Q: The target is aspartyl-tRNA synthetase from Paracoccaceae, possibly a single domain of it: MPRYVSLKGKEGNARRGPGLTHRIDWVFVRAGMPLRITGEYEHWRRIEDAEGAGGWVHFALLSGVRSAQVVVDLAEFHDRPEDDSVVSFKAEKDVIGWIQECAPDWCRLSIDGEKGWVRKTALWGVDPGEIVE

The starting antibody Fv, with heavy (H:) and light (L:) chains each numbered sequentially, is: VH: DVQLQESGPSLVKPSQTLSLTCSVTGDSITNDDWSWIRKFPGNRLEYMGFVTFSGKIYYNPSLKSRISITRDTSKNQYYLDLNSVTTEDTATYYCANIKDFYWGQGTLVTVSA VL: DIVLTQSPATLSVTPGNSVSLSCRASQSVEKFFHWYQQKSHESPRLLIKYATTRASGIPSRFSGSGSGTDFTLSINSVETEDFGMYFCQQFASSPFTFGGGTKLEIK

Folding the sequences together gives this model.
């Protein structure tokens, strides 16, 4: 069961409680941003973002496709999941990439069609040791 | 591009179980939510149920005693079983994904003796 | 169950004129609401998702408006290819439901 999901579409309302009658606290506006599910009630999911902001969103606003967000100032992406392999490109903090696969300490992301391996310590959106195939 | 294809019998006798398969290509069924919908003669649509990307299943209460939706992630397929059918279950059955809403071509299932 | 009531049941229009189709929900569905088109012998086609967003590949003459309980699909300058059935659908709460449809026909 995945604990991480992504935002489907350009925006989604996050509410204080699981229902349309609950106050909207946030409007998430980054398509594809990673979100962590921390609760569930009927068609509603409690989520949080990389900064701990959270709320209840309708399940239809979420996708099972996995993404991750760069949380270091500048992340190096490699052609292999090894520290001494070639750096293919770099990405700044808050850049979102689509997870292609994850080994215990590394994930391969796609950013604007470019693929590369990056240390999980540079990412938010995947658990330590989590395998993603 | 995501494509969905229904398969199964076109004729089922009353009291039997209607069983259909939806084969999905172009995406993994673990990435989205997948549904069964049917269209009766006279253009009335009924949402039968769906399975989420995490495997949680929701059924229309009007069908809950007779319906089963399952999936096989290794085959990238999901299934409909509808038990104890009657002639009122005659309809075109569609598989569909909820959020980007791709529909299969549909399969007409006739229930008659 | 949330009931979706579409009106009118049939709408006759001369190509080139504009039309509006109505769908009303028995309780709020916010924007968890889609519009579909279905032509004879075809599967339903998503037109407008989340009440107001055109689906990919849908001509700009189609637009959706509304939130909550009252929804409108507008077609500017109807073309001959637009004739067929139009359905609304809510997915705010189970069971998800469809409207009864509006038939758009040439006149």
């Amino acid at each position: 069961m995945p604990r991480y999901v992504s935002l489907k579409g350009k925006e989604g309302n996050a509410r204080r409680g699981p229902g349309l009658t609950h106050r909207i606290d946030w409007v998430f506006v980054r398509a594809g941003m990673p979100l962590r599910i921390t609760g569930e009630y009927e068609h509603w999911r409690r989520i949080e973002d990389a900064e701990g902001a959270g709320g209840w969103v309708h399940f239809a606003l979420l996708s099972g496709v996995r993404s991750a967000q760069v949380v270091v100032d500048l992340a190096e992406f490699h052609d292999r999941p090894e520290d001494d392999s070639v750096v293919s490109f770099k990405a700044e903090k808050d850049v979102i990439g689509w997870i292609q696969e994850c080994a215990p300490d590394w994930c391969r992301l796609s950013i604007d069609g470019e693929k590369g391996w990056v240390r999980k310590t540079a990412l938010w959106g995947v658990d330590p040791g989590e395998i993603v195939e | 591009d995501v494509q969905l294809q229904e398969s199964g019998p076109s004729l089922v006798k009353p009291s039997q179980t209607l069983s259909l398969t939806c084969s999905v290509t172009g995406d993994s069924i673990t990435n989205d939510d997948w549904s069964w919908i049917r269209k009766f003669p006279g253009n009335r649509l009924e949402y039968m149920g769906f399975v989420t990307f995490s495997g949680k299943i929701y059924y229309n209460p009007s069908l809950k005693s007779r319906i089963s939706i399952t999936r096989d992630t290794s085959k990238n397929q999901y299934y409909l079983d509808l038990n104890s059918v009657t002639t009122e279950d005659t309809a075109t059955y569609y598989c569909a994904n909820i959020k980007d809403f791709y529909w299969g071509q549909g399969t007409l299932v006739t229930v008659s003796a | 169950d949330i009931v979706l009531t579409q009106s009118p049941a049939t709408l006759s229009v001369t190509p080139g004129n504009s039309v509006s189709l109505s769908c009303r929900a028995s309780q709020s569905v916010e924007k968890f609401f889609h519009w579909y088109q279905q032509k004879s012998h075809e599967s339903p086609r998503l037109l407008i998702k989340y009440a107001t967003t055109r689906a990919s590949g849908i001509p700009s003459r189609f637009s959706g408006s509304g939130s909550g309980t009252d929804f409108t699909l507008s077609i500017n300058s109807v073309e001959t290819e637009d004739f067929g059935m139009y359905f609304c659908q809510q997915f705010a709460s189970s069971p998800f439901t469809f409207g009864g449809g509006t038939k758009l026909e040439i006149k």

A: All structures and binding outcomes here are computed, and none has been tested experimentally.

Q: What happens in the first round, with H:Lys99→Phe + L:Phe32→Gln + L:Ser93→Arg?

A: The modelled interface deteriorates sharply, and the antibody has no reliable placement. In CDR-H3, H:Lys99 hydrogen-bonds to the backbone of target Phe59 and Leu62, which a phenylalanine side chain cannot do. L:Phe32 rests against the target's Leu20, His58, Ala60 and Leu61, a largely nonpolar patch that probably suits glutamine poorly. L:Ser93 only grazes His43. No single swap can be blamed.

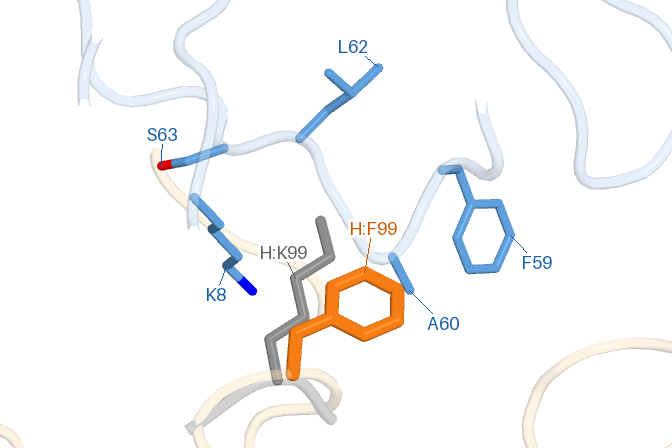
H:Lys99→Phe near target Lys8, Phe59, Ala60 and Leu62, with the old side chain gray, the new one orange and target residues blue. In every panel, a dashed line is a polar contact in that particular model; the description keeps to bonds found in a majority of the models.

Q: And H:Tyr58→Arg + L:Tyr50→Gly?

A: This variant is predicted to bind worse, with an uncertain pose. H:Tyr58 in CDR-H2 lies against target His43 and hydrogen-bonds to Arg45 and the Glu42 backbone, so an arginine there might be repelled by Arg45. Glycine removes the L:Tyr50 side chain that bonds to the Ala60 backbone.

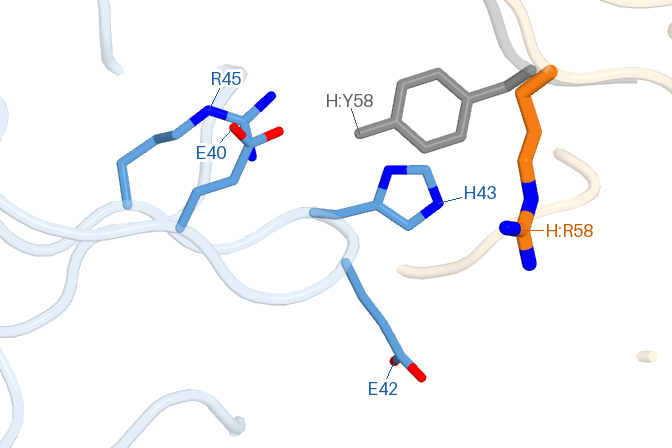
H:Tyr58→Arg, overlaid on the earlier pose, near target Glu42, His43 and Arg45.

Q: What about H:Asn31→His + H:Ile98→Val?

A: The modelled interface improves, and this becomes the working design. H:His31 in CDR-H1 keeps the backbone bond to target Gly64 and the contact with Val65. H:Ile98 had no consistent contact, whereas the smaller H:Val98 meets Phe59. That nonpolar contact may explain the gain, though the swaps come together.

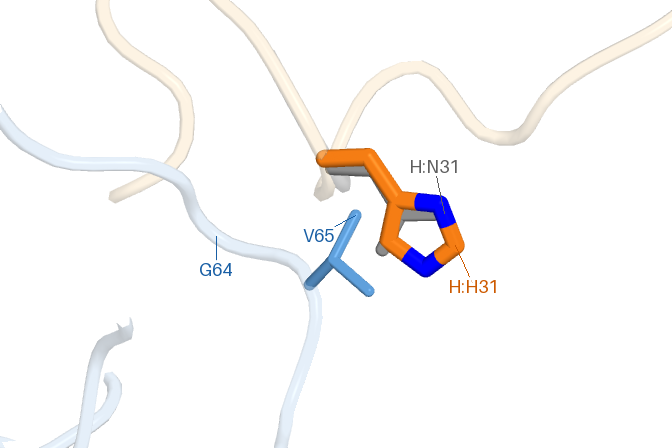
H:Asn31→His beside target Gly64 and Val65.

Q: How does H:Phe53→Tyr + L:Phe96→Tyr fare?

A: It is predicted to bind far worse, and no dependable pose emerges. H:Phe53 in CDR-H2 nestles against target Val5, Leu62, Ser63 and Gly64, while L:Phe96 in CDR-L3 touches His43 and Phe59. Each swap adds a hydroxyl, which can be costly if buried without a partner.

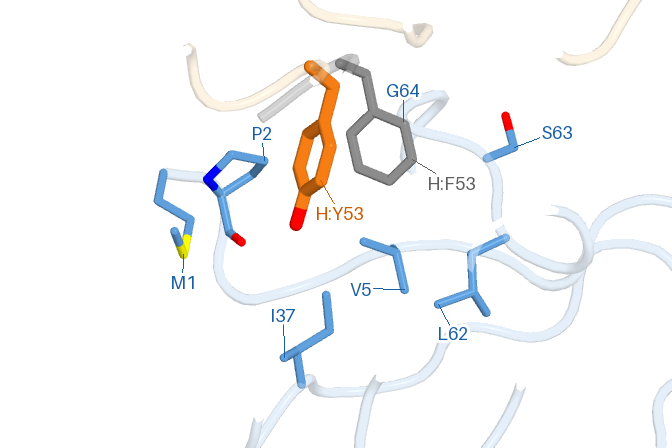
H:Phe53→Tyr, overlaid on the earlier pose, near target Val5, Leu62, Ser63 and Gly64.

Q: And H:Phe53→Tyr + H:Asp100→Ser + L:Phe91→Ile?

A: The modelled interface deteriorates, though a pose survives. H:Tyr53 keeps target Val5 and Gly64 but loses Leu62 and Ser63. At H:100, the salt bridge to Lys8 becomes a hydrogen bond, probably a weaker link. L:Ile91 trades contact with Ala60 for a backbone bond to His58, and L:Ser94 loses a hydrogen bond to His43. Since H:Tyr53 can be accommodated here, L:Tyr96 may have contributed to the previous round's collapse.

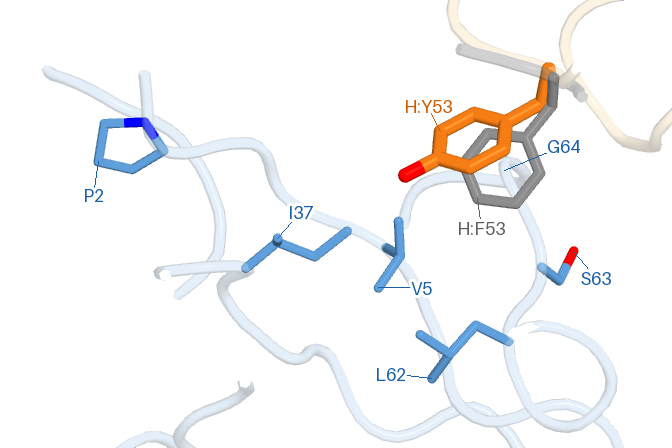
H:Phe53→Tyr near target Val5, Leu62, Ser63 and Gly64.

Q: What comes of H:Asp33→Asn + H:Tyr58→Arg?

A: Predicted binding is much worse, with no trustworthy pose. H:Asp33, which touches target Phe59, loses its charge, and H:Tyr58 again gives up its hold on Glu42, His43 and Arg45. Both variants with H:Arg58 fare poorly, suggesting the tyrosine matters, although neither isolates it.

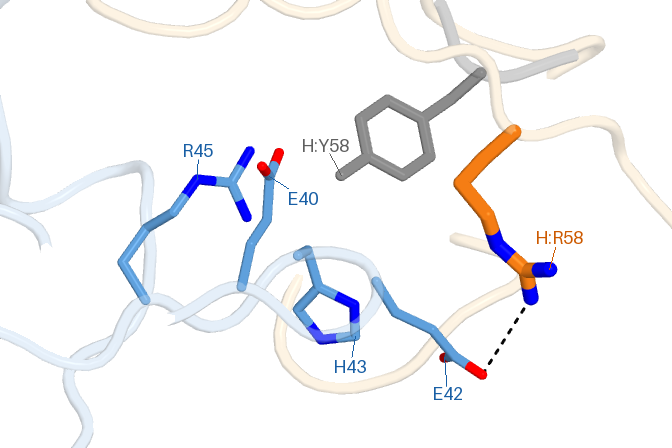
H:Tyr58→Arg near target Glu40, Glu42, His43 and Arg45.

Q: Next, H:Phe53→Ile + H:Asp100→Ser?

A: The modelled interface deteriorates severely, leaving the placement unresolved. H:Ser100 cannot form the salt bridge to target Lys8, but it allowed a pose earlier. One inference is that branched isoleucine covers the surface around Val5 and Gly64 less well than a flat ring.

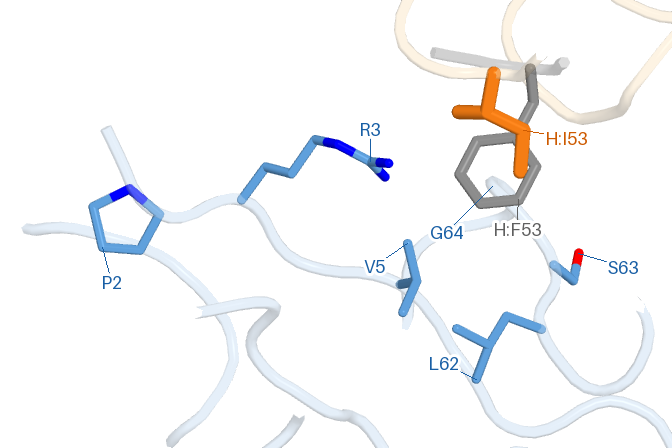
H:Phe53→Ile near target Val5, Leu62, Ser63 and Gly64.

Q: What do L:Glu30→Tyr + L:Phe91→Leu do?

A: Predicted binding is essentially unchanged, and the working design stays. In CDR-L1, L:Tyr30 replaces the salt bridge to target Arg15 with a hydrogen bond to Asn13 and still touches Leu20. L:Leu91 exchanges the Ala60 contact for a backbone bond to His58. Elsewhere, H:Phe53 loses Leu62, and hydrogen bonds from L:Tyr50 to Ala60 and from L:Ser94 to His43 disappear. The new bonds may offset these losses.

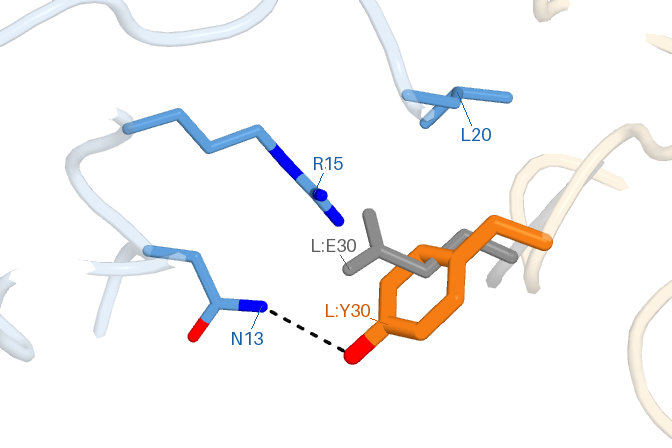
L:Glu30→Tyr near target Asn13, Arg15 and Leu20.

Q: And H:Phe53→Leu + H:Asp100→Leu?

A: The antibody is predicted to bind far worse and cannot be placed with confidence. H:53 stays hydrophobic but loses the ring that lay against target Val5 and Gly64. H:Leu100 offers Lys8 neither a charge nor a side-chain hydrogen bond. Either could be responsible.

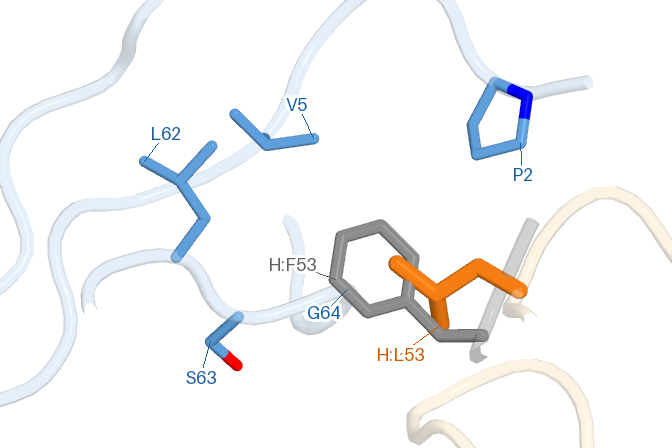
H:Phe53→Leu, overlaid on the earlier pose, near target Val5, Leu62, Ser63 and Gly64.

Q: How about H:His31→Phe + L:Ser28→Thr + L:Glu30→Pro?

A: Here the modelled interface deteriorates. H:Phe31 preserves the contacts with target Gly64 and Val65, and L:Thr28, like serine, only brushes Leu20. L:Pro30 still meets Leu20 but drops the Arg15 salt bridge without the replacement bond that tyrosine offered, a plausible cause. H:Phe53 also loses Leu62.

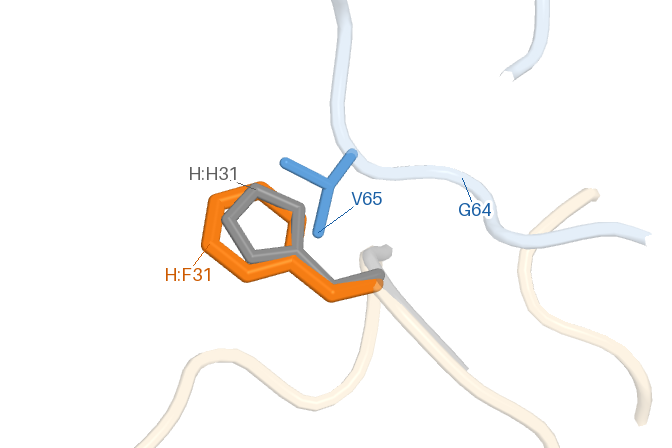
L and H chain swaps are represented by H:His31→Phe beside target Gly64 and Val65.

Q: What follows from H:His31→Thr + L:Ser94→Gly?

A: The pair is predicted to bind better and joins the working design. H:Thr31 keeps the backbone bond to target Gly64 but loses Val65. L:Gly94 in CDR-L3 retains only its backbone bond to His43. H:Asp33 also loses Phe59, and H:Phe53 loses Leu62. These contacts do not explain the gain.

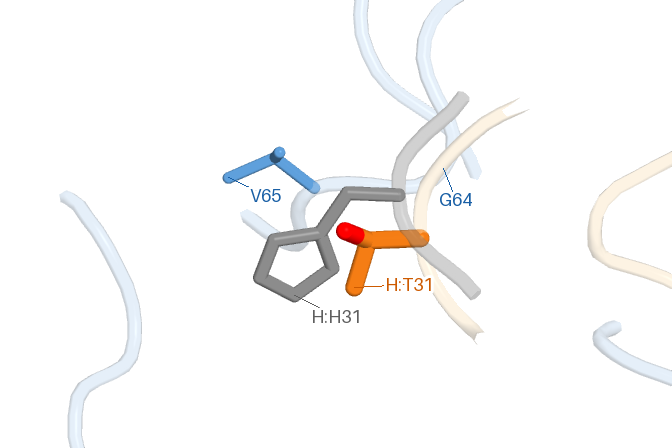
H:His31→Thr beside target Gly64 and Val65.

Q: And H:Asp100→Leu + L:Phe96→Ala?

A: The modelled interface deteriorates drastically, with no credible pose. Leucine again removes the charge partner of target Lys8, while alanine strips away the ring against His43 and Phe59, probably leaving a gap.

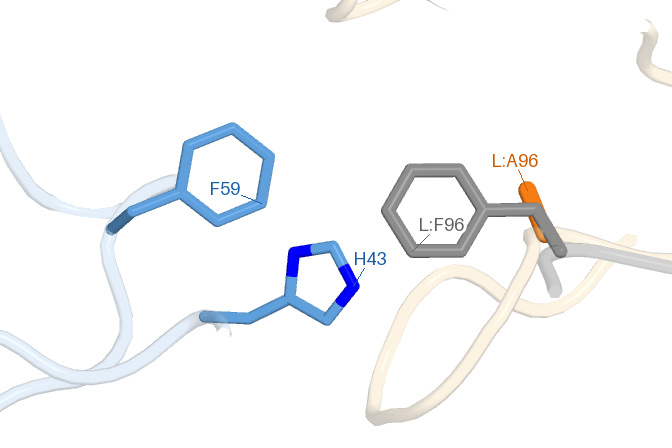
L:Phe96→Ala, overlaid on the earlier pose, near target His43 and Phe59.

Q: What about H:Phe101→Gly + L:Ser28→Arg?

A: Predicted binding is better, so both carry forward. H:101 makes no lasting target contact before or after, and L:28 still only skims Leu20. Elsewhere, H:Asp33 regains Phe59 and L:Tyr50 settles against Ala60, while H:Lys99 loses its contact and hydrogen bond with Phe59. The benefit may be indirect, perhaps through CDR-H3 adjusting around the glycine.

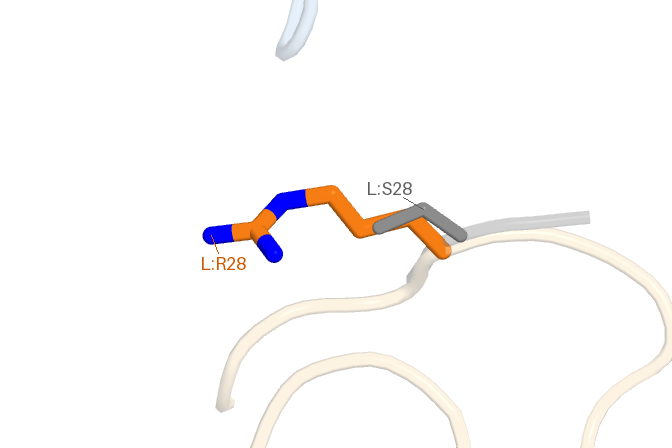
L:Ser28→Arg, with no target residue close enough to be drawn.

Q: And H:Trp34→Tyr + H:Lys56→Arg + L:Thr53→Glu?

A: The modelled interface improves, and the working design takes all three. H:Arg56 in CDR-H2 keeps the salt bridge to target Glu40, though it loses the lysine's close packing there. Neither H:34 nor L:53 consistently touches the target, before or after, and L:Gly94 loses its bond to His43. The contacts give no clear reason for the improvement.

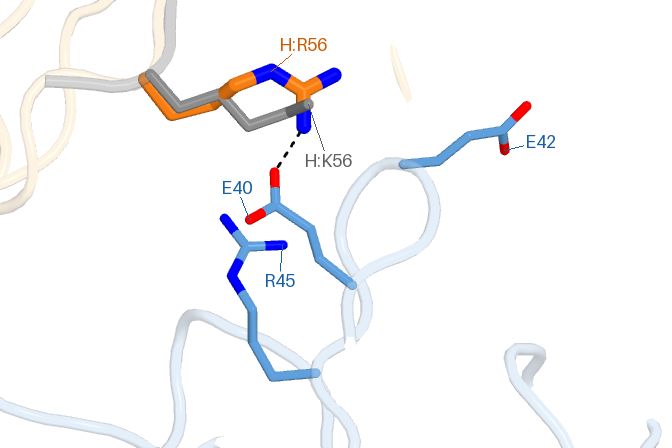
H:Lys56→Arg near target Glu40, Glu42 and Arg45.

Q: Which design is best overall?

A: This last one, which has a confident modelled interface and is predicted to bind far better than the start. It carries H:Asn31→Thr + H:Trp34→Tyr + H:Lys56→Arg + H:Ile98→Val + H:Phe101→Gly + L:Ser28→Arg + L:Thr53→Glu + L:Ser94→Gly.

Its sequence is: VH: DVQLQESGPSLVKPSQTLSLTCSVTGDSITTDDYSWIRKFPGNRLEYMGFVTFSGRIYYNPSLKSRISITRDTSKNQYYLDLNSVTTEDTATYYCANVKDGYWGQGTLVTVSA VL: DIVLTQSPATLSVTPGNSVSLSCRASQRVEKFFHWYQQKSHESPRLLIKYATERASGIPSRFSGSGSGTDFTLSINSVETEDFGMYFCQQFASGPFTFGGGTKLEIK

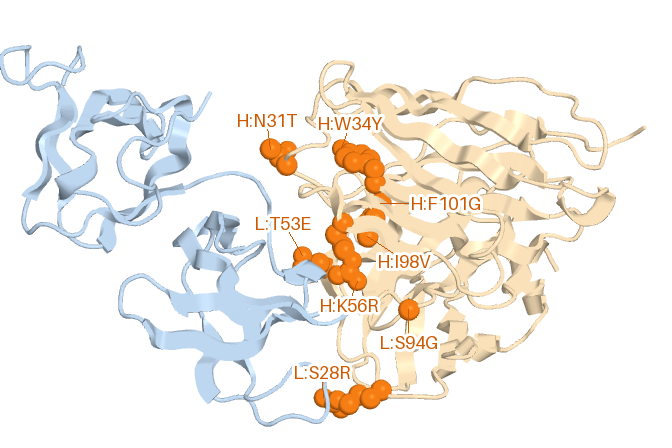
The final complex, with the target pale blue, the binder pale orange and side chains that differ from the start as orange spheres.

Q: What does this target want from a binder?

A: The predictions favor aromatic cover around target His43 and Phe59 to Leu61, supplied by H:Phe50, L:Phe96 and L:Phe32, with small, nonpolar H:Val98 beside Phe59. They favor phenylalanine at H:53 against Val5, Ser63 and Gly64, and tyrosines at H:58 and L:50 for hydrogen bonding.

Charges are best kept complementary: H:Asp100 for target Lys8, a basic H:56 for Glu40, and L:Glu30 for Arg15, although tyrosine bonding to Asn13 appears tolerable at L:30. H:Lys99 bonds to the Leu62 backbone. H:31, L:91 and L:92 bond through their own backbones, and the first two accept some side-chain variety.

The predictions argue against replacing the rings at H:53, H:58 or L:96, removing the charge at H:99 or H:100, or putting proline at L:30. The gains come with conservative swaps and changes at the margins, but every swap was tried in combination, so individual preferences remain inferences.